Mutating a minibinder against aminopeptidase N

The binder covered a mostly helical patch on aminopeptidase N from Gammaproteobacteria, where a tryptophan and a phenylalanine offered nonpolar surface among arginines, glutamates and a histidine. All structures and outcomes here were computed, and none was checked by experiment.

The target sequence, possibly a single domain of the protein, was: MQKKDKEKVFGGDWTEEQFREFMLVESYDGTDKDFISGIRAYRHMLPETFAQFVAQFKAEGHNLSAADLEGKTLVQTLASHAQGVEYAEILKAAGAQ

The starting minibinder, 63 residues long, was: SYRAALRRLIRLLKKMDDPALQEIAEFLAEKADPEDEEVIDEIQLAMRILKKQGVDPEEFFNQ

From the binder's second helix, P19 and A20 rested on target W14, while E23 and F27 lay against target H44. The third helix supplied complementary charges: binder E38 and E42 paired with target R43, binder D41 with target R40, and binder R48 and K52 with target E21. Each trial mutated the working design, meaning the best binder up to that point.

Trial 1 made the mutations E23D/R48E, and predicted affinity was far lower. Binder E23 had touched target H44, while R48 had formed a salt bridge with target E21 and hydrogen bonds to the target backbone. Shortening one and reversing the charge of the other left no reliably placed complex, and their effects could not be separated.

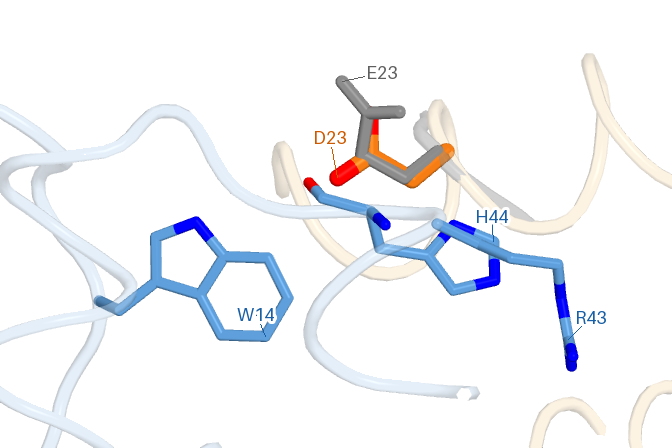
E23D near target W14, R43 and H44, with the variant laid onto the earlier pose; the old side chain is gray, the new one orange and the target's residues blue. Each close-up shows one of several predicted models, with close polar atoms joined by dashes; the discussion ignores those that don't recur across predictions.

Trial 2 introduced D41S, and the modelled interface deteriorated. Binder D41 had formed a salt bridge with target R40, which a neutral serine could not reproduce. That loss was a plausible cause, although the variant's position was too uncertain to show new contacts.

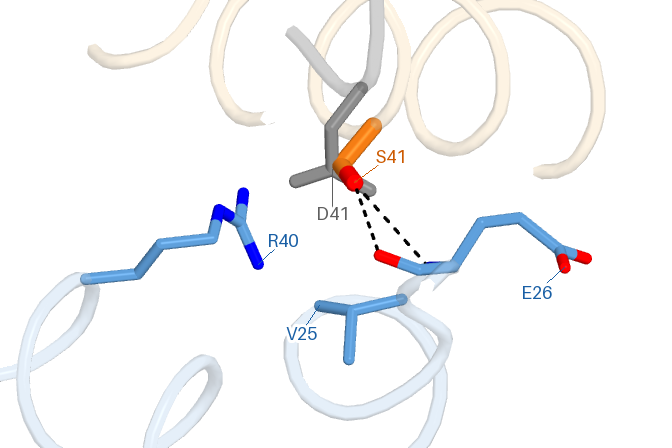
D41S with target V25, E26 and R40.

Trial 3, A20V, was favored by the calculation. The alanine had rested against target W14 and F22; valine kept both and also reached target Q18. Its branched nonpolar side chain probably filled the space beside the aromatic rings more fully. Elsewhere, binder D41 gained a salt bridge to target R43, and binder I49 lost touch with target E21. A20V entered the working design.

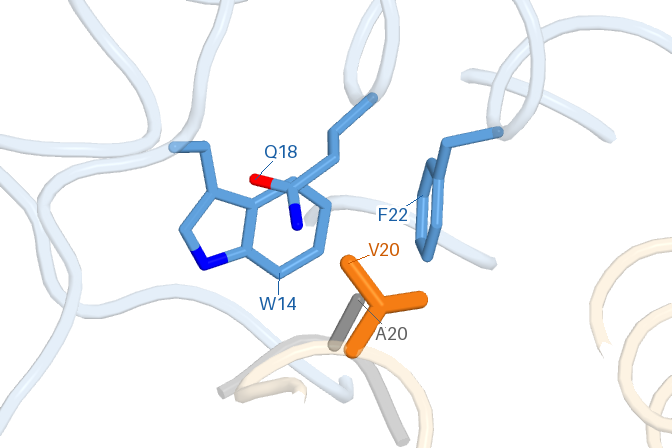
A20V with target W14, Q18 and F22.

Trial 4 combined V20I/E42F, and the modelled interface deteriorated sharply. Isoleucine added bulk beside the target's aromatic rings, while phenylalanine removed a carboxylate that had paired with target R43 and hydrogen-bonded to H44. No dependable binding arrangement emerged, and either mutation could have been responsible.

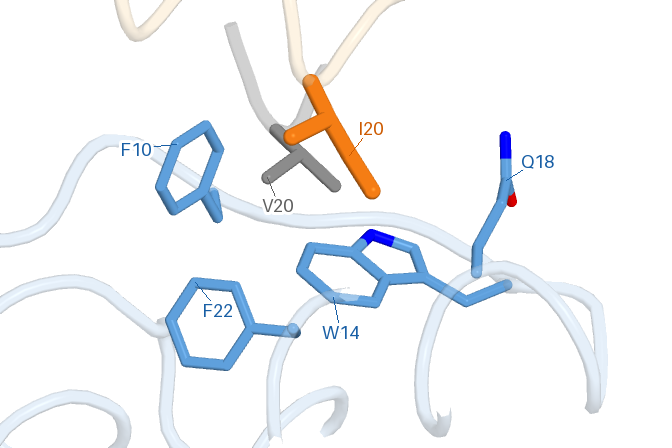
V20I among target F10, W14, Q18 and F22.

With E23L in trial 5, predicted affinity was much lower. Binder E23 had leaned against target H44, and the leucine variant could not be placed with confidence. The position seemed to need polarity or charge, though that packing contact alone did not explain so large a drop.

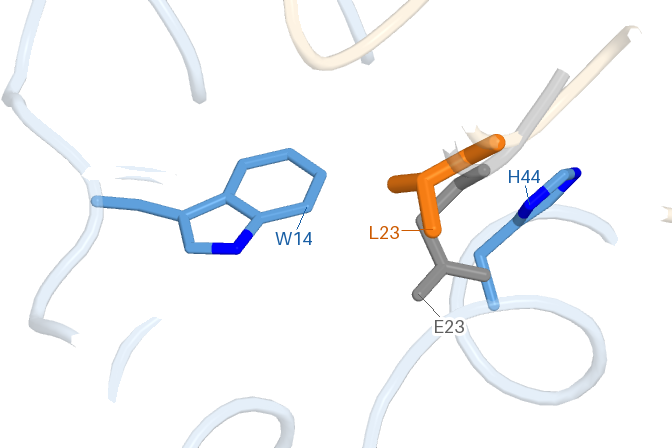
E23L beside target W14 and H44.

Trial 6, E38Q, was strongly disfavored. Binder E38 had lain against target R43 and formed a salt bridge with it; with glutamine, the binder's placement became uncertain. Because glutamine has nearly the same shape as glutamate, the negative charge was probably what mattered.

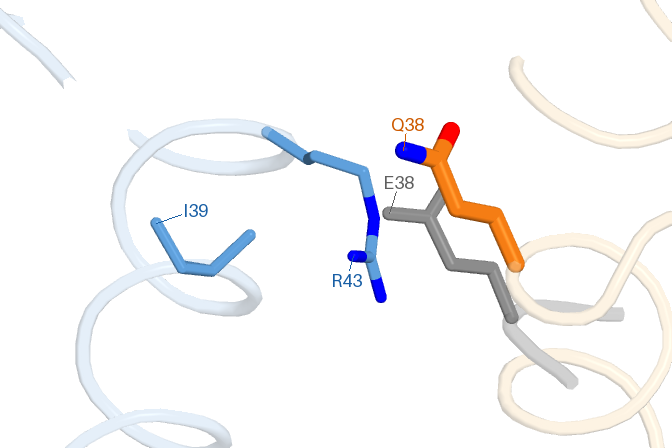
E38Q with target I39 and R43.

Trial 7 made F27Y, and predicted affinity was lower. The phenylalanine had contacted target R43, and tyrosine touched both R43 and H44. The contacts did not explain the decline, a reminder that touching more of a target need not help.

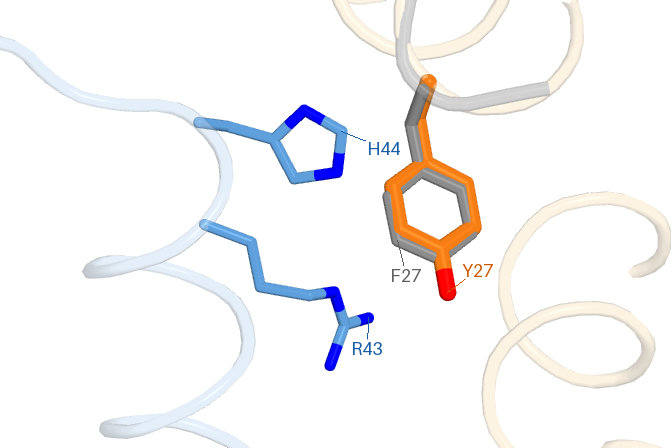
F27Y next to target R43 and H44.

Trial 8 paired F27A/E42D, and the modelled interface improved greatly. Binder position 27 gave up its ring against target R43, and the alanine met target K4 instead. The shorter D42 kept the salt bridge to target R43 and the hydrogen bond to H44. Binder E23 and E30 now also touched target K4, and binder K31 hydrogen-bonded to target Q2. The smaller side chains may have let the target's N-terminal segment settle against the binder, but neither mutation was tested alone. Both were carried forward alongside A20V.

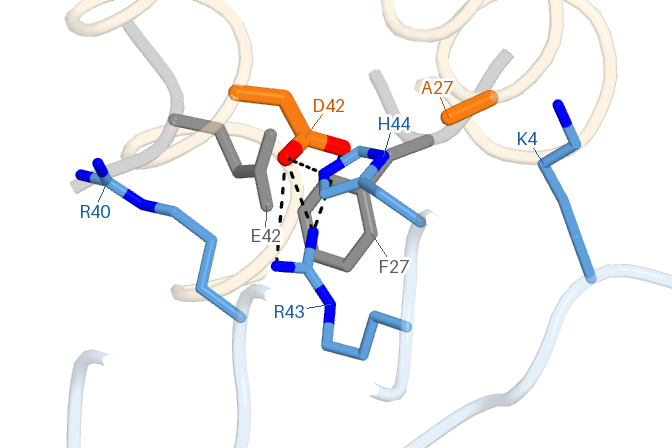
F27A/E42D with target K4, R40, R43 and H44.

In trial 9, R48E gave far lower predicted affinity. The arginine had paired with target E21 and donated hydrogen bonds to the backbone of E21 and L24, despite sitting near the positive target R40. Glutamate formed a salt bridge with R40 but lost the original interactions, and the binder shifted. Those interactions apparently outweighed the benefit of relieving the repulsion.

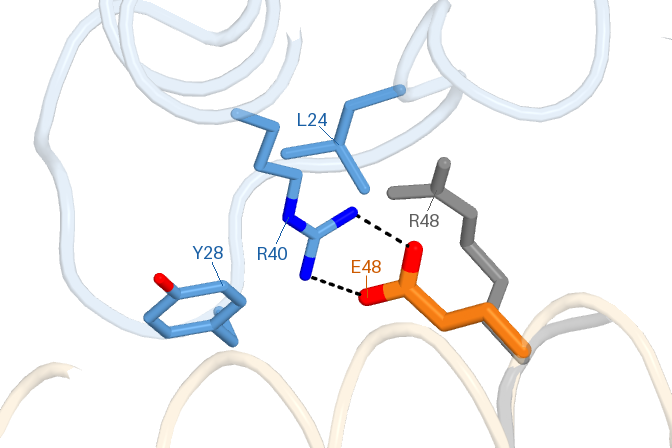
R48E near target L24, Y28 and R40, with the old binder laid onto the new pose.

Trial 10 introduced K52R, which the calculation heavily disfavored. The lysine had both packed against target E21 and paired with its charge. Arginine made salt bridges to target E17 and E21 but lost the packing, and binder R48 lost its hydrogen bond to the E21 backbone. The broader charged group may have disturbed its neighbor's fit.

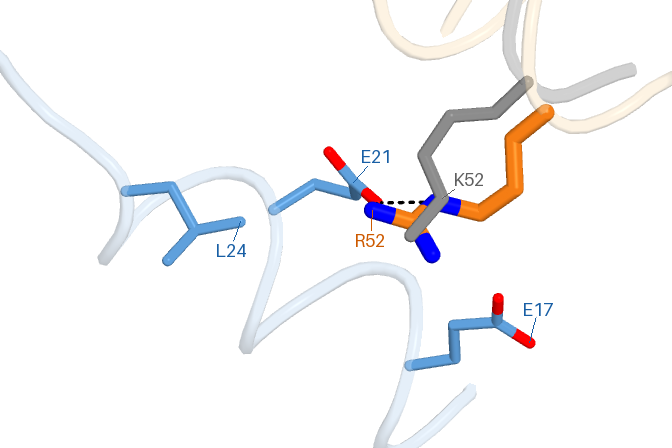
K52R with target E17, E21 and L24.

Trial 11 combined L45F/R48E, and the modelled interface deteriorated. Binder L45 had sat against target F22 and R40, and phenylalanine extended this to E21 and H44. Binder E48 again traded the arginine's interactions for a salt bridge to target R40, and it hydrogen-bonded to the backbone of target E26 while approaching that residue's negative charge. The binder shifted, and its E23 and E30 lost contacts with target K4. The setback was smaller than with R48E alone, so the ring may have partly compensated in this setting.

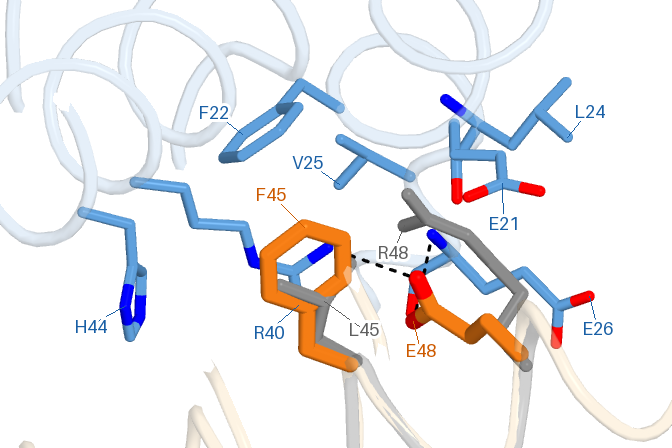
L45F/R48E near target E21, F22, E26 and R40, with the old binder laid onto the new pose.

For E23L/Q44R in trial 12, predicted affinity was far lower. Binder E23 by now had a salt bridge to target K4 and a hydrogen bond to target H44; leucine could make neither and lay against target W14. Binder Q44 had only grazed target Y28, whereas arginine packed against it and formed a hydrogen bond. Those gains came alongside lost contacts with target Q2 and K4 elsewhere.

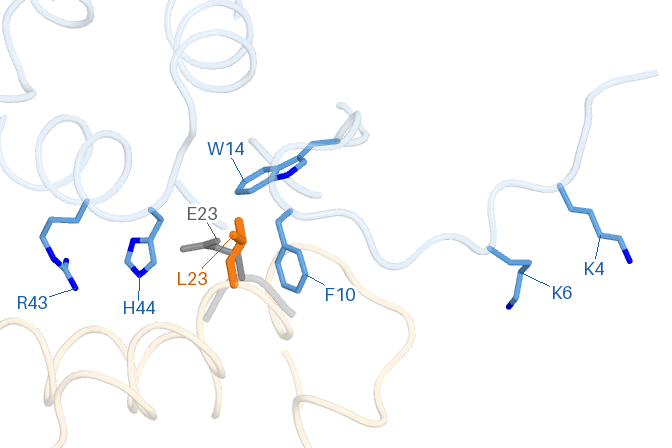
E23L among target K4, K6, F10, W14, R43 and H44.

Trial 13, V20Y/E26D, was strongly disfavored. Binder V20 had nestled against target W14, Q18 and F22, while binder E26 had only brushed target K4 and K8. The variant had no trustworthy placement. Tyrosine may have been too large for the valine's space, but the shortened acid could also have contributed.

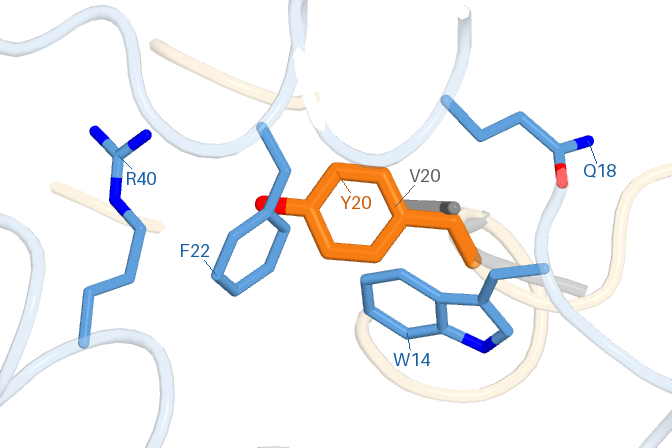
V20Y near target W14, Q18, F22 and R40, with the variant laid onto the earlier pose.

Trial 14 made D18N, and predicted affinity was essentially unchanged. This binder loop residue only skimmed target Q18, whether as an acid or an amide, so its charge seemed to matter little. The working design kept D18.

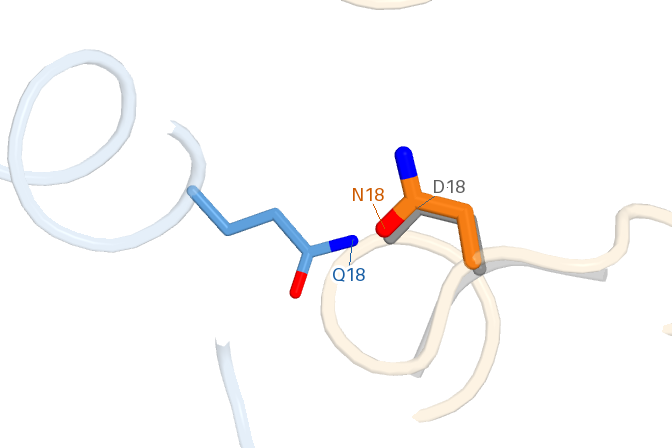
D18N beside target Q18.

Trial 15 applied E23L alone to the current working design, and the modelled interface deteriorated severely. As in trial 12, leucine met target W14 in place of K4 and H44, while binder E30 lost target K4 and binder K31 lost target Q2. These losses therefore did not require Q44R. The glutamate probably helped hold the N-terminal segment, though trial 5 suggested that it mattered even before that segment was engaged.

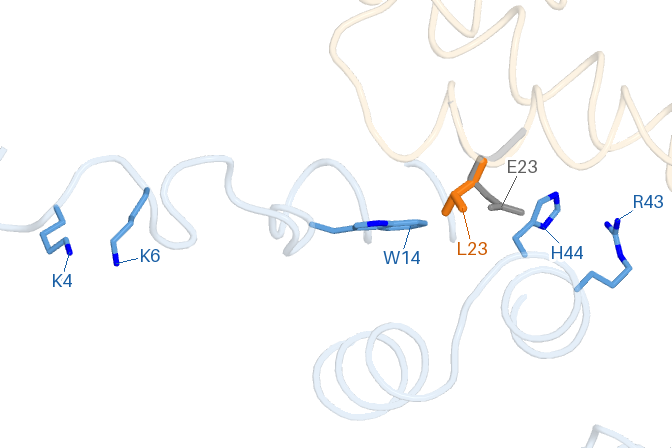
E23L with target K4, K6, W14, R43 and H44.

Trial 16 joined D18N/L45F, and predicted affinity was lower. Binder N18 remained at the fringe of target Q18. Binder F45 kept the leucine's contacts with target F22 and R40 and added E21, but binder R48 lost its salt bridge to E21 and its hydrogen bonds to the target backbone. Since D18N alone had been neutral, the likelier cause was the bulky ring displacing that arginine.

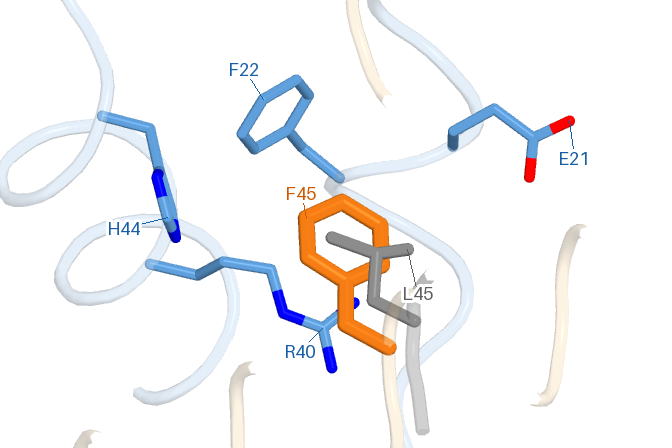
L45F with target E21, F22, R40 and H44.

The best design overall came from trial 8 and carried A20V/F27A/E42D. Its interface was confidently modelled, and its predicted affinity was far higher than that of the starting binder.

Its sequence was: SYRAALRRLIRLLKKMDDPVLQEIAEALAEKADPEDEEVIDDIQLAMRILKKQGVDPEEFFNQ

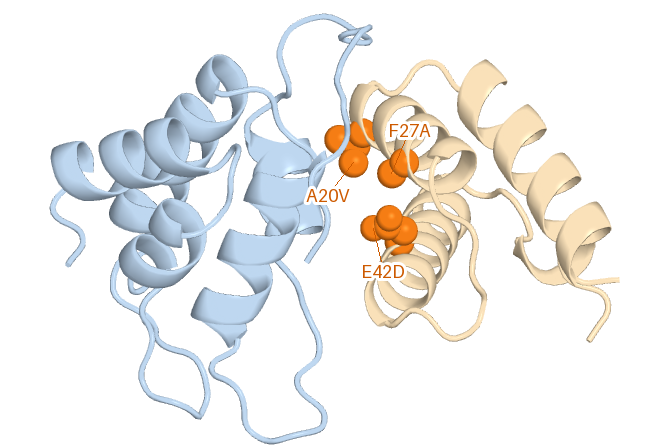
The whole final complex, with the target pale blue, the binder pale orange and the side chains changed by A20V/F27A/E42D as orange spheres.

So what did this target want from a binder? The predictions favored acidic side chains at binder positions 38, 41 and 42, facing target R40, R43 and H44, and a glutamate at 23 between target K4 and H44. Opposite target E21 they favored arginine at binder position 48, which also held the target backbone, and lysine at 52. The aromatic patch was best served by moderately sized nonpolar residues, binder V20 and L45. Alanine at 27 together with aspartate at 42 extended the modelled interface to the target's N-terminal segment.

The calculations argued against neutralizing binder positions 23, 38 or 41, reversing the charge at 48, or putting tyrosine at 27, and less directly against aromatic rings at 20, 42 and 45. Even swapping lysine for arginine at 52 was costly, so a new contact was best judged together with the contacts it displaced.